# A nanobody against a YceI-like protein

The target is a lipid/polyisoprenoid-binding YceI-like domain protein from Polyangiaceae.

Target sequence: MSELHLDPNASRLTIHTRAVGMLARLAHDLEITASELRGRARLDGESWTAELEVPVAKLSVAGVLRGDRVDPDALSAGDRGDIERRLRGEVLAGTEIVAVRASGAARDRAEVRVQVASGSASLVARLSSRDRGDGAIGVTGTCQLSMAALGVREVKGPLGAFKVRDELDVLFDLTLRPAS

Starting nanobody: EVQLVESGGGVVQPGGSLRLSCAASGFTISRYMMYWYRQAAGIERELIAAITGRGKTDYVDSVKGRFTISRDNSENTMYLQMNSLRAEDTGLYYCARDEDPSRVGIGSVNDSVSWGQGTLVTVSS

In silico complex, binder last:
């Protein structure tokens, strides 16, 4: 059985939000990045478990999504601050850490549970893993996370003029290194 | 104290024009996403247009090309220019603000909105 720890400086986790509705053009599709991630994994043959902590205070707006690219200059620092305050103070109110537990019987599939103050959601993620030298393992993948399944209330304009699409895209590229 | 006061409503013939005003007090209008809604007798309020804190505007299809939302930040006032008015535009017109500040269109989990009292527009004949 091997124990590995997440390297936050060589790991990325991003969230993509989409605006929908009649006046969705007034809202933005966003890339949100998570920093100062903490995590560990234990491997036992083909089976594994993992834990990941995502600090809510370290979720930040990277920019506006424009197709496949992020435009970091589309929002001022003040605009990004407004979005981040609402994310922390309204959307994820009461949550300081998003807790993630994952497990699998194979290296290419994860059973994932995500927990916030308002509730928890289960999902399945497909993974790709590869060696990154010196016993380190890289793990990449995507999944969709429902805000409603987490008990997060719908984010919308007055009378539903626009809203954030319920399913968020989560993209990750994590580096796990052997414990010392 | 947050207040929104609409004015400029009246009686107009089809094809005519009106300009509505929404005077805001107790907050800085450019820090909020602002909306125009209307309500015909016996139905629920209908969204017609919005303007973000940064001044970006959009409209529902039924008023596009006929209505223009704007604002004057120095007067803390939002406007709705209504041209080519039709009988179906008759109703009570409200301005509205989200409860939390936003310069960009970011919604809220809180379903609270500050409303004005409304100004009546009648398109008759």

The target site comprises the M22–H28 segment, a charged helix bearing D79, D82, R86 and E90, and the R153–V164 loop. Residues are numbered sequentially along each chain, without an antibody numbering scheme.

All structures and outcomes here are computed predictions, not measurements. Each variant is built on and compared with the reference, the best design so far.

## CDR2 and target R25

Q: Binder R54 and D58 form salt bridges with target D79 and R25, respectively, and binder Y59 grazes target L23. What do R54L, D58T and Y59T do?

A: Predicted binding is weaker. T58 and the backbone of T59 hydrogen-bond to target R25, which probably cannot compensate for losing both salt bridges.

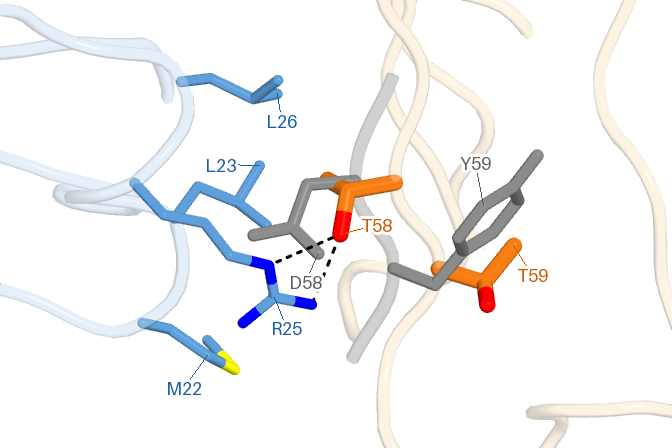
D58T and Y59T near target R25 and L26, with old side chains gray, new ones orange and target residues blue. The close-ups each come from a single predicted structure, whose polar contacts are dashed; the text goes by what most predictions agree on, which may be fewer bonds.

Q: What about D58N alone, which neutralizes the partner of target R25?

A: The variant ranks lower. Asparagine keeps the packing against target L23 and L26 but loses R25. The two side chains are similar in shape, so the charge likely matters.

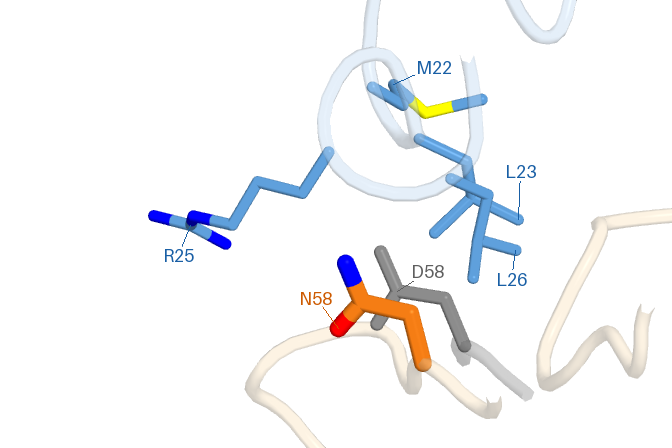
D58N near target L23, R25 and L26.

## CDR3 and its neighbors

Q: Binder G105 only skims target L26, A27, H28 and F162. How does G105A fare?

A: Predicted binding is improved, and G105A is carried forward. Alanine rests against target L26, A27 and F162, its methyl group apparently filling a small hydrophobic gap.

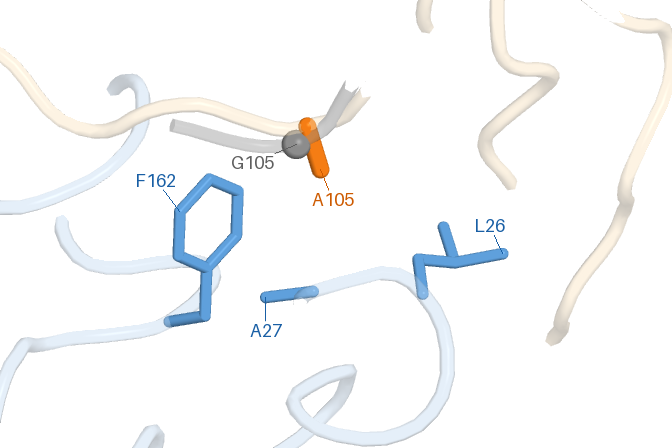
G105A near target L26, A27 and F162.

Q: Binder R54 bonds with target S76 and D79, and the backbone of binder G107 with target R86; binder A50 and R103 make only marginal contacts. What follows from A50I, R54H, R103N and G107Q?

A: The variant ranks far lower. No reliable pose emerges, so contacts cannot identify the cause.

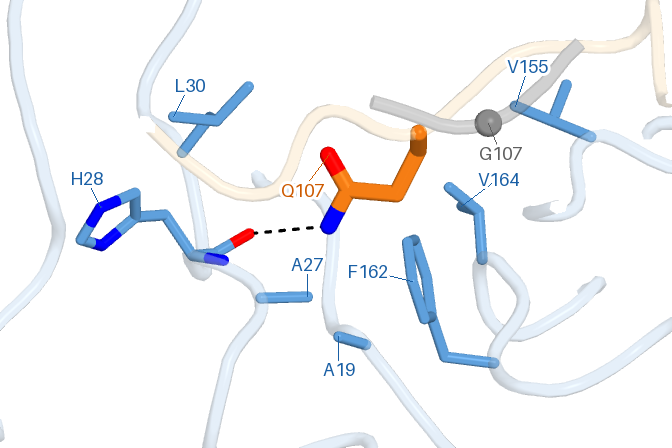
G107Q with target A27, V155, F162 and V164.

Q: Binder D58 pairs with target R25, binder D100 lies against target R86 near E90, and binder V104 touches target D79. What happens with D58R, D100F and V104S?

A: Predicted binding is greatly reduced, and the pose is uncertain. Repulsion between the new arginine and target R25 is one plausible contributor.

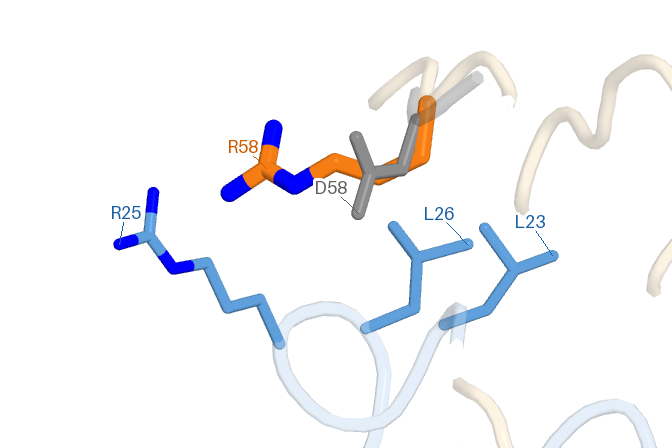
D58R with target L23, R25 and L26.

Q: Binder N110 hydrogen-bonds to target R153. What does N110Q change?

A: The mutation is predicted to be harmless, but is not kept. The longer amide loses the hydrogen bond, suggesting that this bond contributes little.

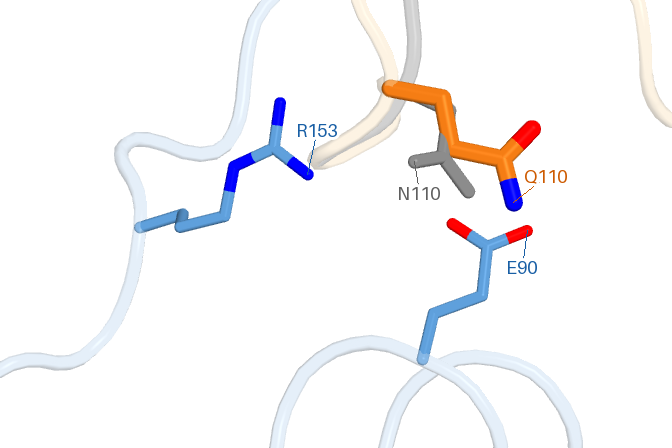
N110Q near target E90 and R153.

Q: Binder Y35 touches target P158, binder S108 bonds with target E90 and K156, and binder V109 contacts target E90, V91 and R153. How do Y35F, S108Q and V109Y fare?

A: The modelled interaction gets much weaker. The new tyrosine reaches target V155, but hydrogen bonds to target E90, R86, S76 and the P158 backbone disappear. The added bulk may unseat CDR3.

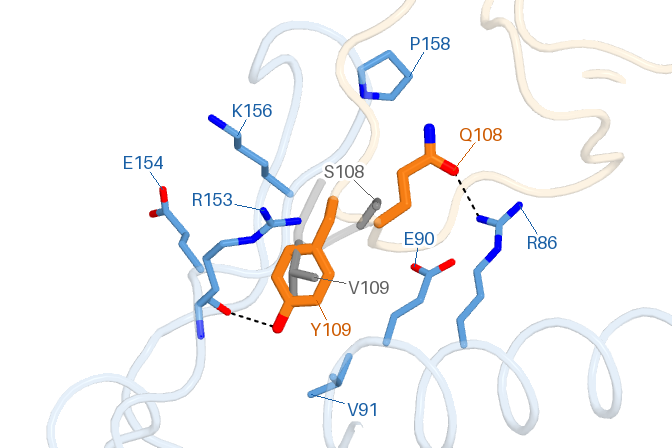
V109Y and S108Q near target E90, V91, R153 and K156.

Q: Binder G107 engages target R86 through its backbone. What does G107R do?

A: It is predicted to be very harmful. Arginine meets target K156 and F162, but the R86 bond goes, as do the bonds from binder R54 to target S76 and D79. The loop seems to rearrange around the long side chain.

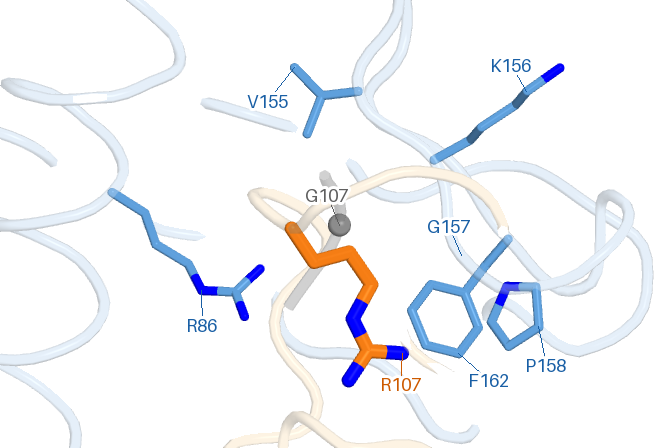
G107R near target R86, K156 and F162.

Q: Binder S102 lightly brushes target D82 and R86. What is the effect of S102G?

A: Predicted binding is reduced. The small contact changes do not explain this, though glycine may make the loop too flexible.

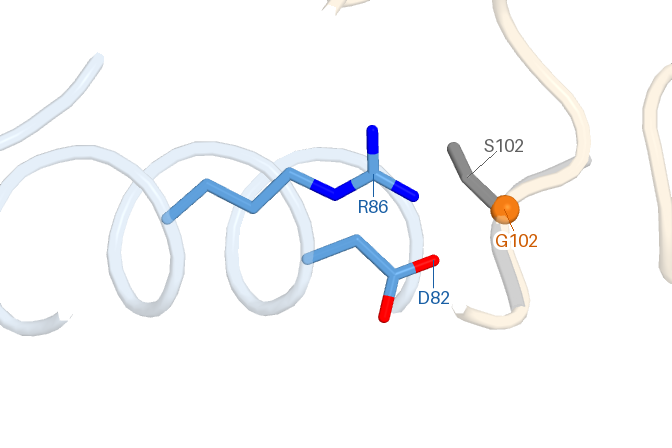
S102G near target D82 and R86.

Q: How does G107Q fare alone, replacing the glycine whose backbone bonds to target R86?

A: It ranks far lower. Glutamine loses that bond and hardly reaches target A27 and V155. A neutral side chain also does poorly here, which points to size or backbone shape more than charge.

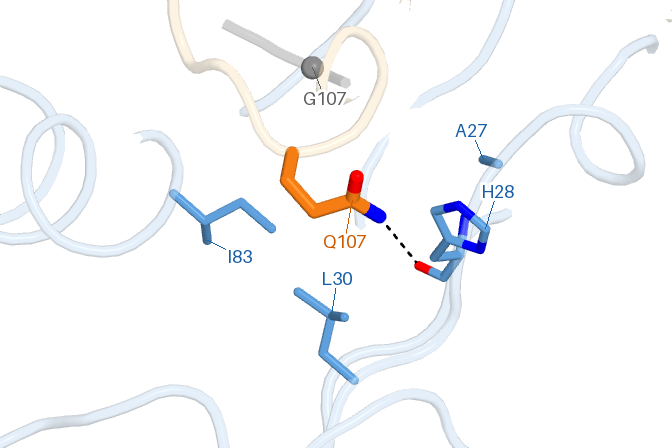
G107Q near target A27, H28 and I83, with the old binder laid onto the new pose.

Q: Binder Y35 contacts target P158 and binder G107 bonds to target R86, while binder R103 and D111 scarcely meet the target. What comes of Y35L, R103N, G107R and D111L?

A: Predicted binding is much weaker. The pose shifts, and binder N103 gains a backbone bond to target H28, but position 35 leaves target P158 and position 107 loses its bond. Given its effect alone, G107R is a likely contributor.

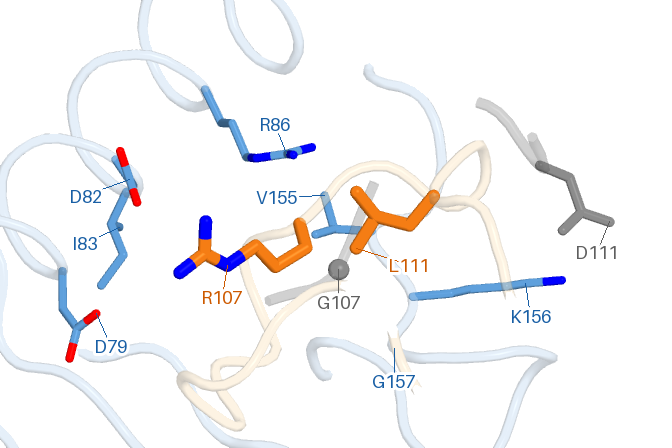
G107R and D111L near target D82, I83, R86 and K156.

## Between the target's helix and loops

Q: Binder R54 bonds with target S76 and D79, binder I106 and G107 bond with target R86, and binder D111 grazes target P158 and L159. What do R54Y, I106V, G107P and D111P do?

A: The modelled interaction gets stronger, and this variant becomes the reference. Binder V106 and P107 retain the backbone bonds to target R86, and the P107 ring nestles against target V155, K156, F162 and V164. Binder P111 lies along target K156–P158, and binder Y54 hydrogen-bonds to target D79. The compact prolines probably add packing while stiffening CDR3, although no mutation is tested alone.

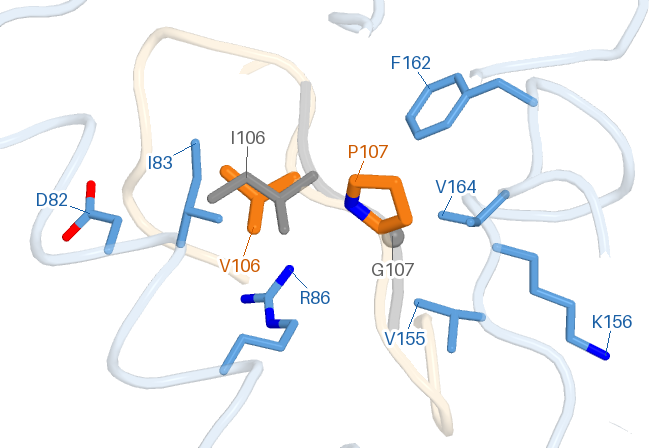
G107P and I106V near target I83, R86, V155 and F162.

Q: Binder D100 now forms a salt bridge with target R86, and both new prolines lean on the target's R153–V164 loop. How do D100F, P107G and P111G compare?

A: The variant ranks lower. Phenylalanine still contacts target R86, without a salt bridge, and the glycines give up the proline packing. Either loss could matter.

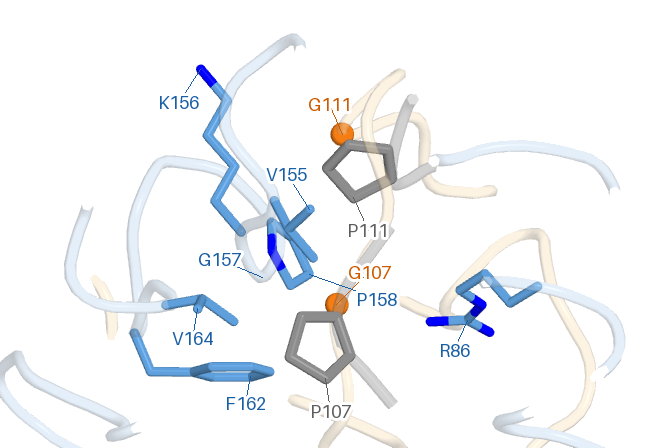
P107G and P111G near target V155, K156, P158 and F162.

Q: Binder K56 bonds to the backbone of target R25 and touches L26. What if K56R accompanies D100V, P107G and P111G at those same three positions?

A: Predicted binding is weaker. Arginine adds a bond to the backbone of target L26, apparently too little to offset the lost salt bridge and proline contacts.

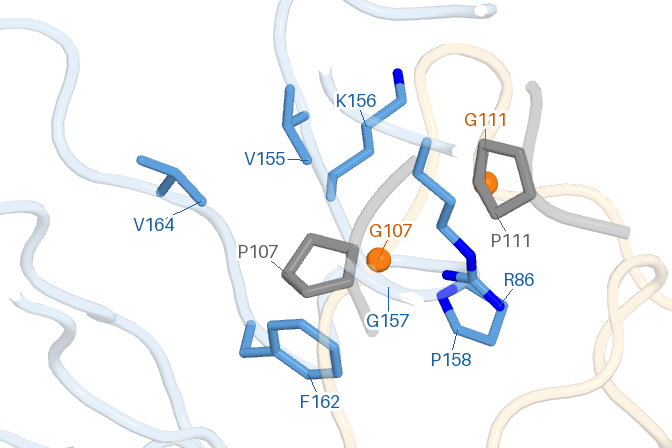
P107G and P111G near target R86, K156 and P158.

Q: Binder I29 has no steady contact, while binder Y54, D100 and P107 meet target D79, R86 and the R153–V164 loop, respectively. What about I29F, Y54R, D100R and P107G?

A: Together they are predicted to be harmful. The arginines form salt bridges with target D79 and E90, but position 107 loses its packing. Binder P111 remains, hinting that the ring at 107 has value of its own.

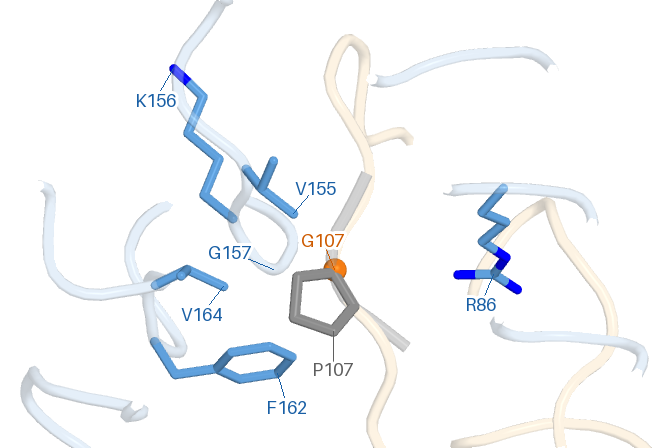
P107G near target V155, F162 and V164.

Q: Binder K56 and D58 hold target R25 and L26, binder A50 skims target L23 and L26, and binder S108 meets target R86 and K156. What results from A50L, K56V, D58Y and S108E?

A: Predicted binding is sharply reduced, with no dependable pose to inspect. Removing both polar partners of target R25 and crowding the surface nearby may be responsible.

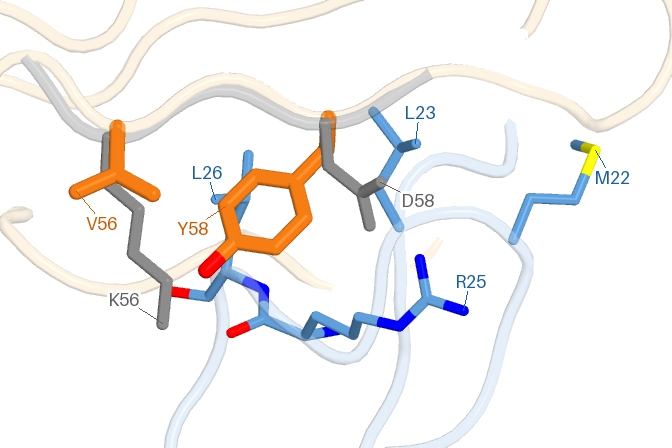
D58Y and K56V near target R25 and L26, with the variant laid onto the earlier design's pose.

Q: Binder D100 pairs with target R86, binder R103 has no lasting contact, and binder V104 touches target D79. How do D100N, R103P and V104I fare?

A: Predicted binding is stronger, and all three join the reference. Asparagine hydrogen-bonds to target R86, and isoleucine spans target D79 and I83. Proline makes only faint contact, so it may act through loop shape. Their separate contributions are unknown.

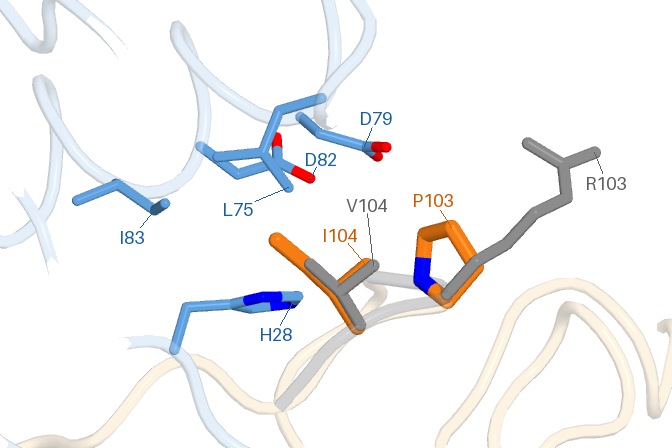
V104I and R103P near target D79, D82 and I83.

Q: Binder S102 bonds to target D82, while binder P107 and P111 rest on the target's R153–V164 loop. What happens with S102T, P107L and P111N?

A: The modelled interaction gets far weaker. Threonine keeps its bond and asparagine bonds to the backbone of target K156, but leucine moves to target L30 and I83. Binder V106 loses its hold on the helix, suggesting that leucine displaces it.

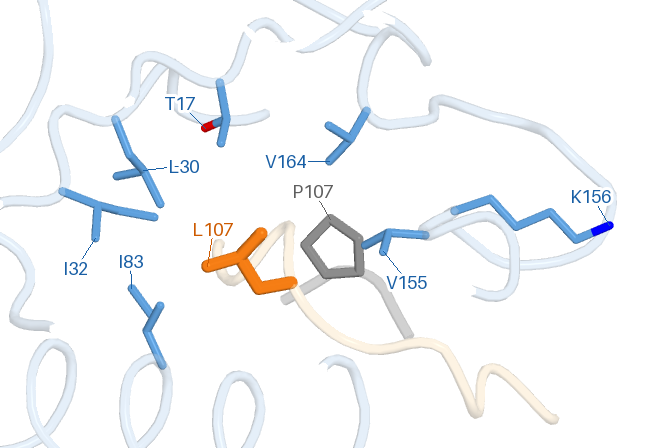
P107L near target L30, I83 and V155.

## The whole interface

The best design carries R54Y, D100N, R103P, V104I, G105A, I106V, G107P and D111P, and its predicted binding is far stronger than the starting nanobody's.

Final sequence: EVQLVESGGGVVQPGGSLRLSCAASGFTISRYMMYWYRQAAGIERELIAAITGYGKTDYVDSVKGRFTISRDNSENTMYLQMNSLRAEDTGLYYCARDENPSPIAVPSVNPSVSWGQGTLVTVSS

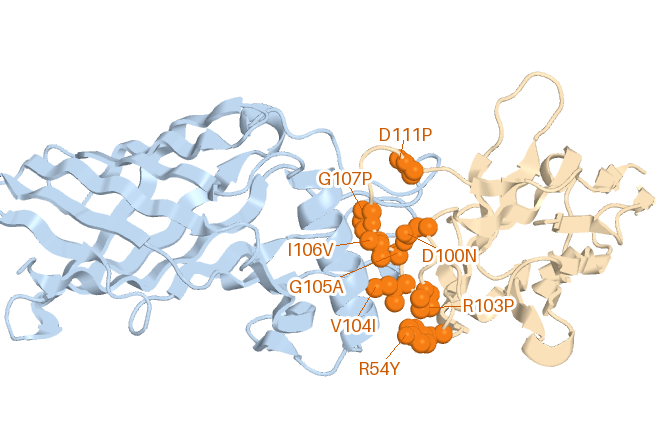
The final complex, with the target pale blue, the binder pale orange and mutated side chains as orange spheres.

At the target's M22–H28 segment, the predictions favor an acidic binder D58 facing target R25, supported by binder K56, and a small hydrophobic A105 against target A27 and F162. Along the helix, they favor a combination of hydrogen-bonding side chains at binder 54, 100 and 102, aliphatic ones at 104 and 106, and backbone bonds to target R86.

Against the target's R153–V164 loop, the preferred design sets prolines at binder 107 and 111 and keeps S108 and V109 small. The binder's aromatic Y35, Y37 and W115 cover target P158 and L159.

The predictions disfavor neutralizing binder D58, placing glycine at 102 and, most strongly, putting a long side chain at 107, even when it makes new contacts.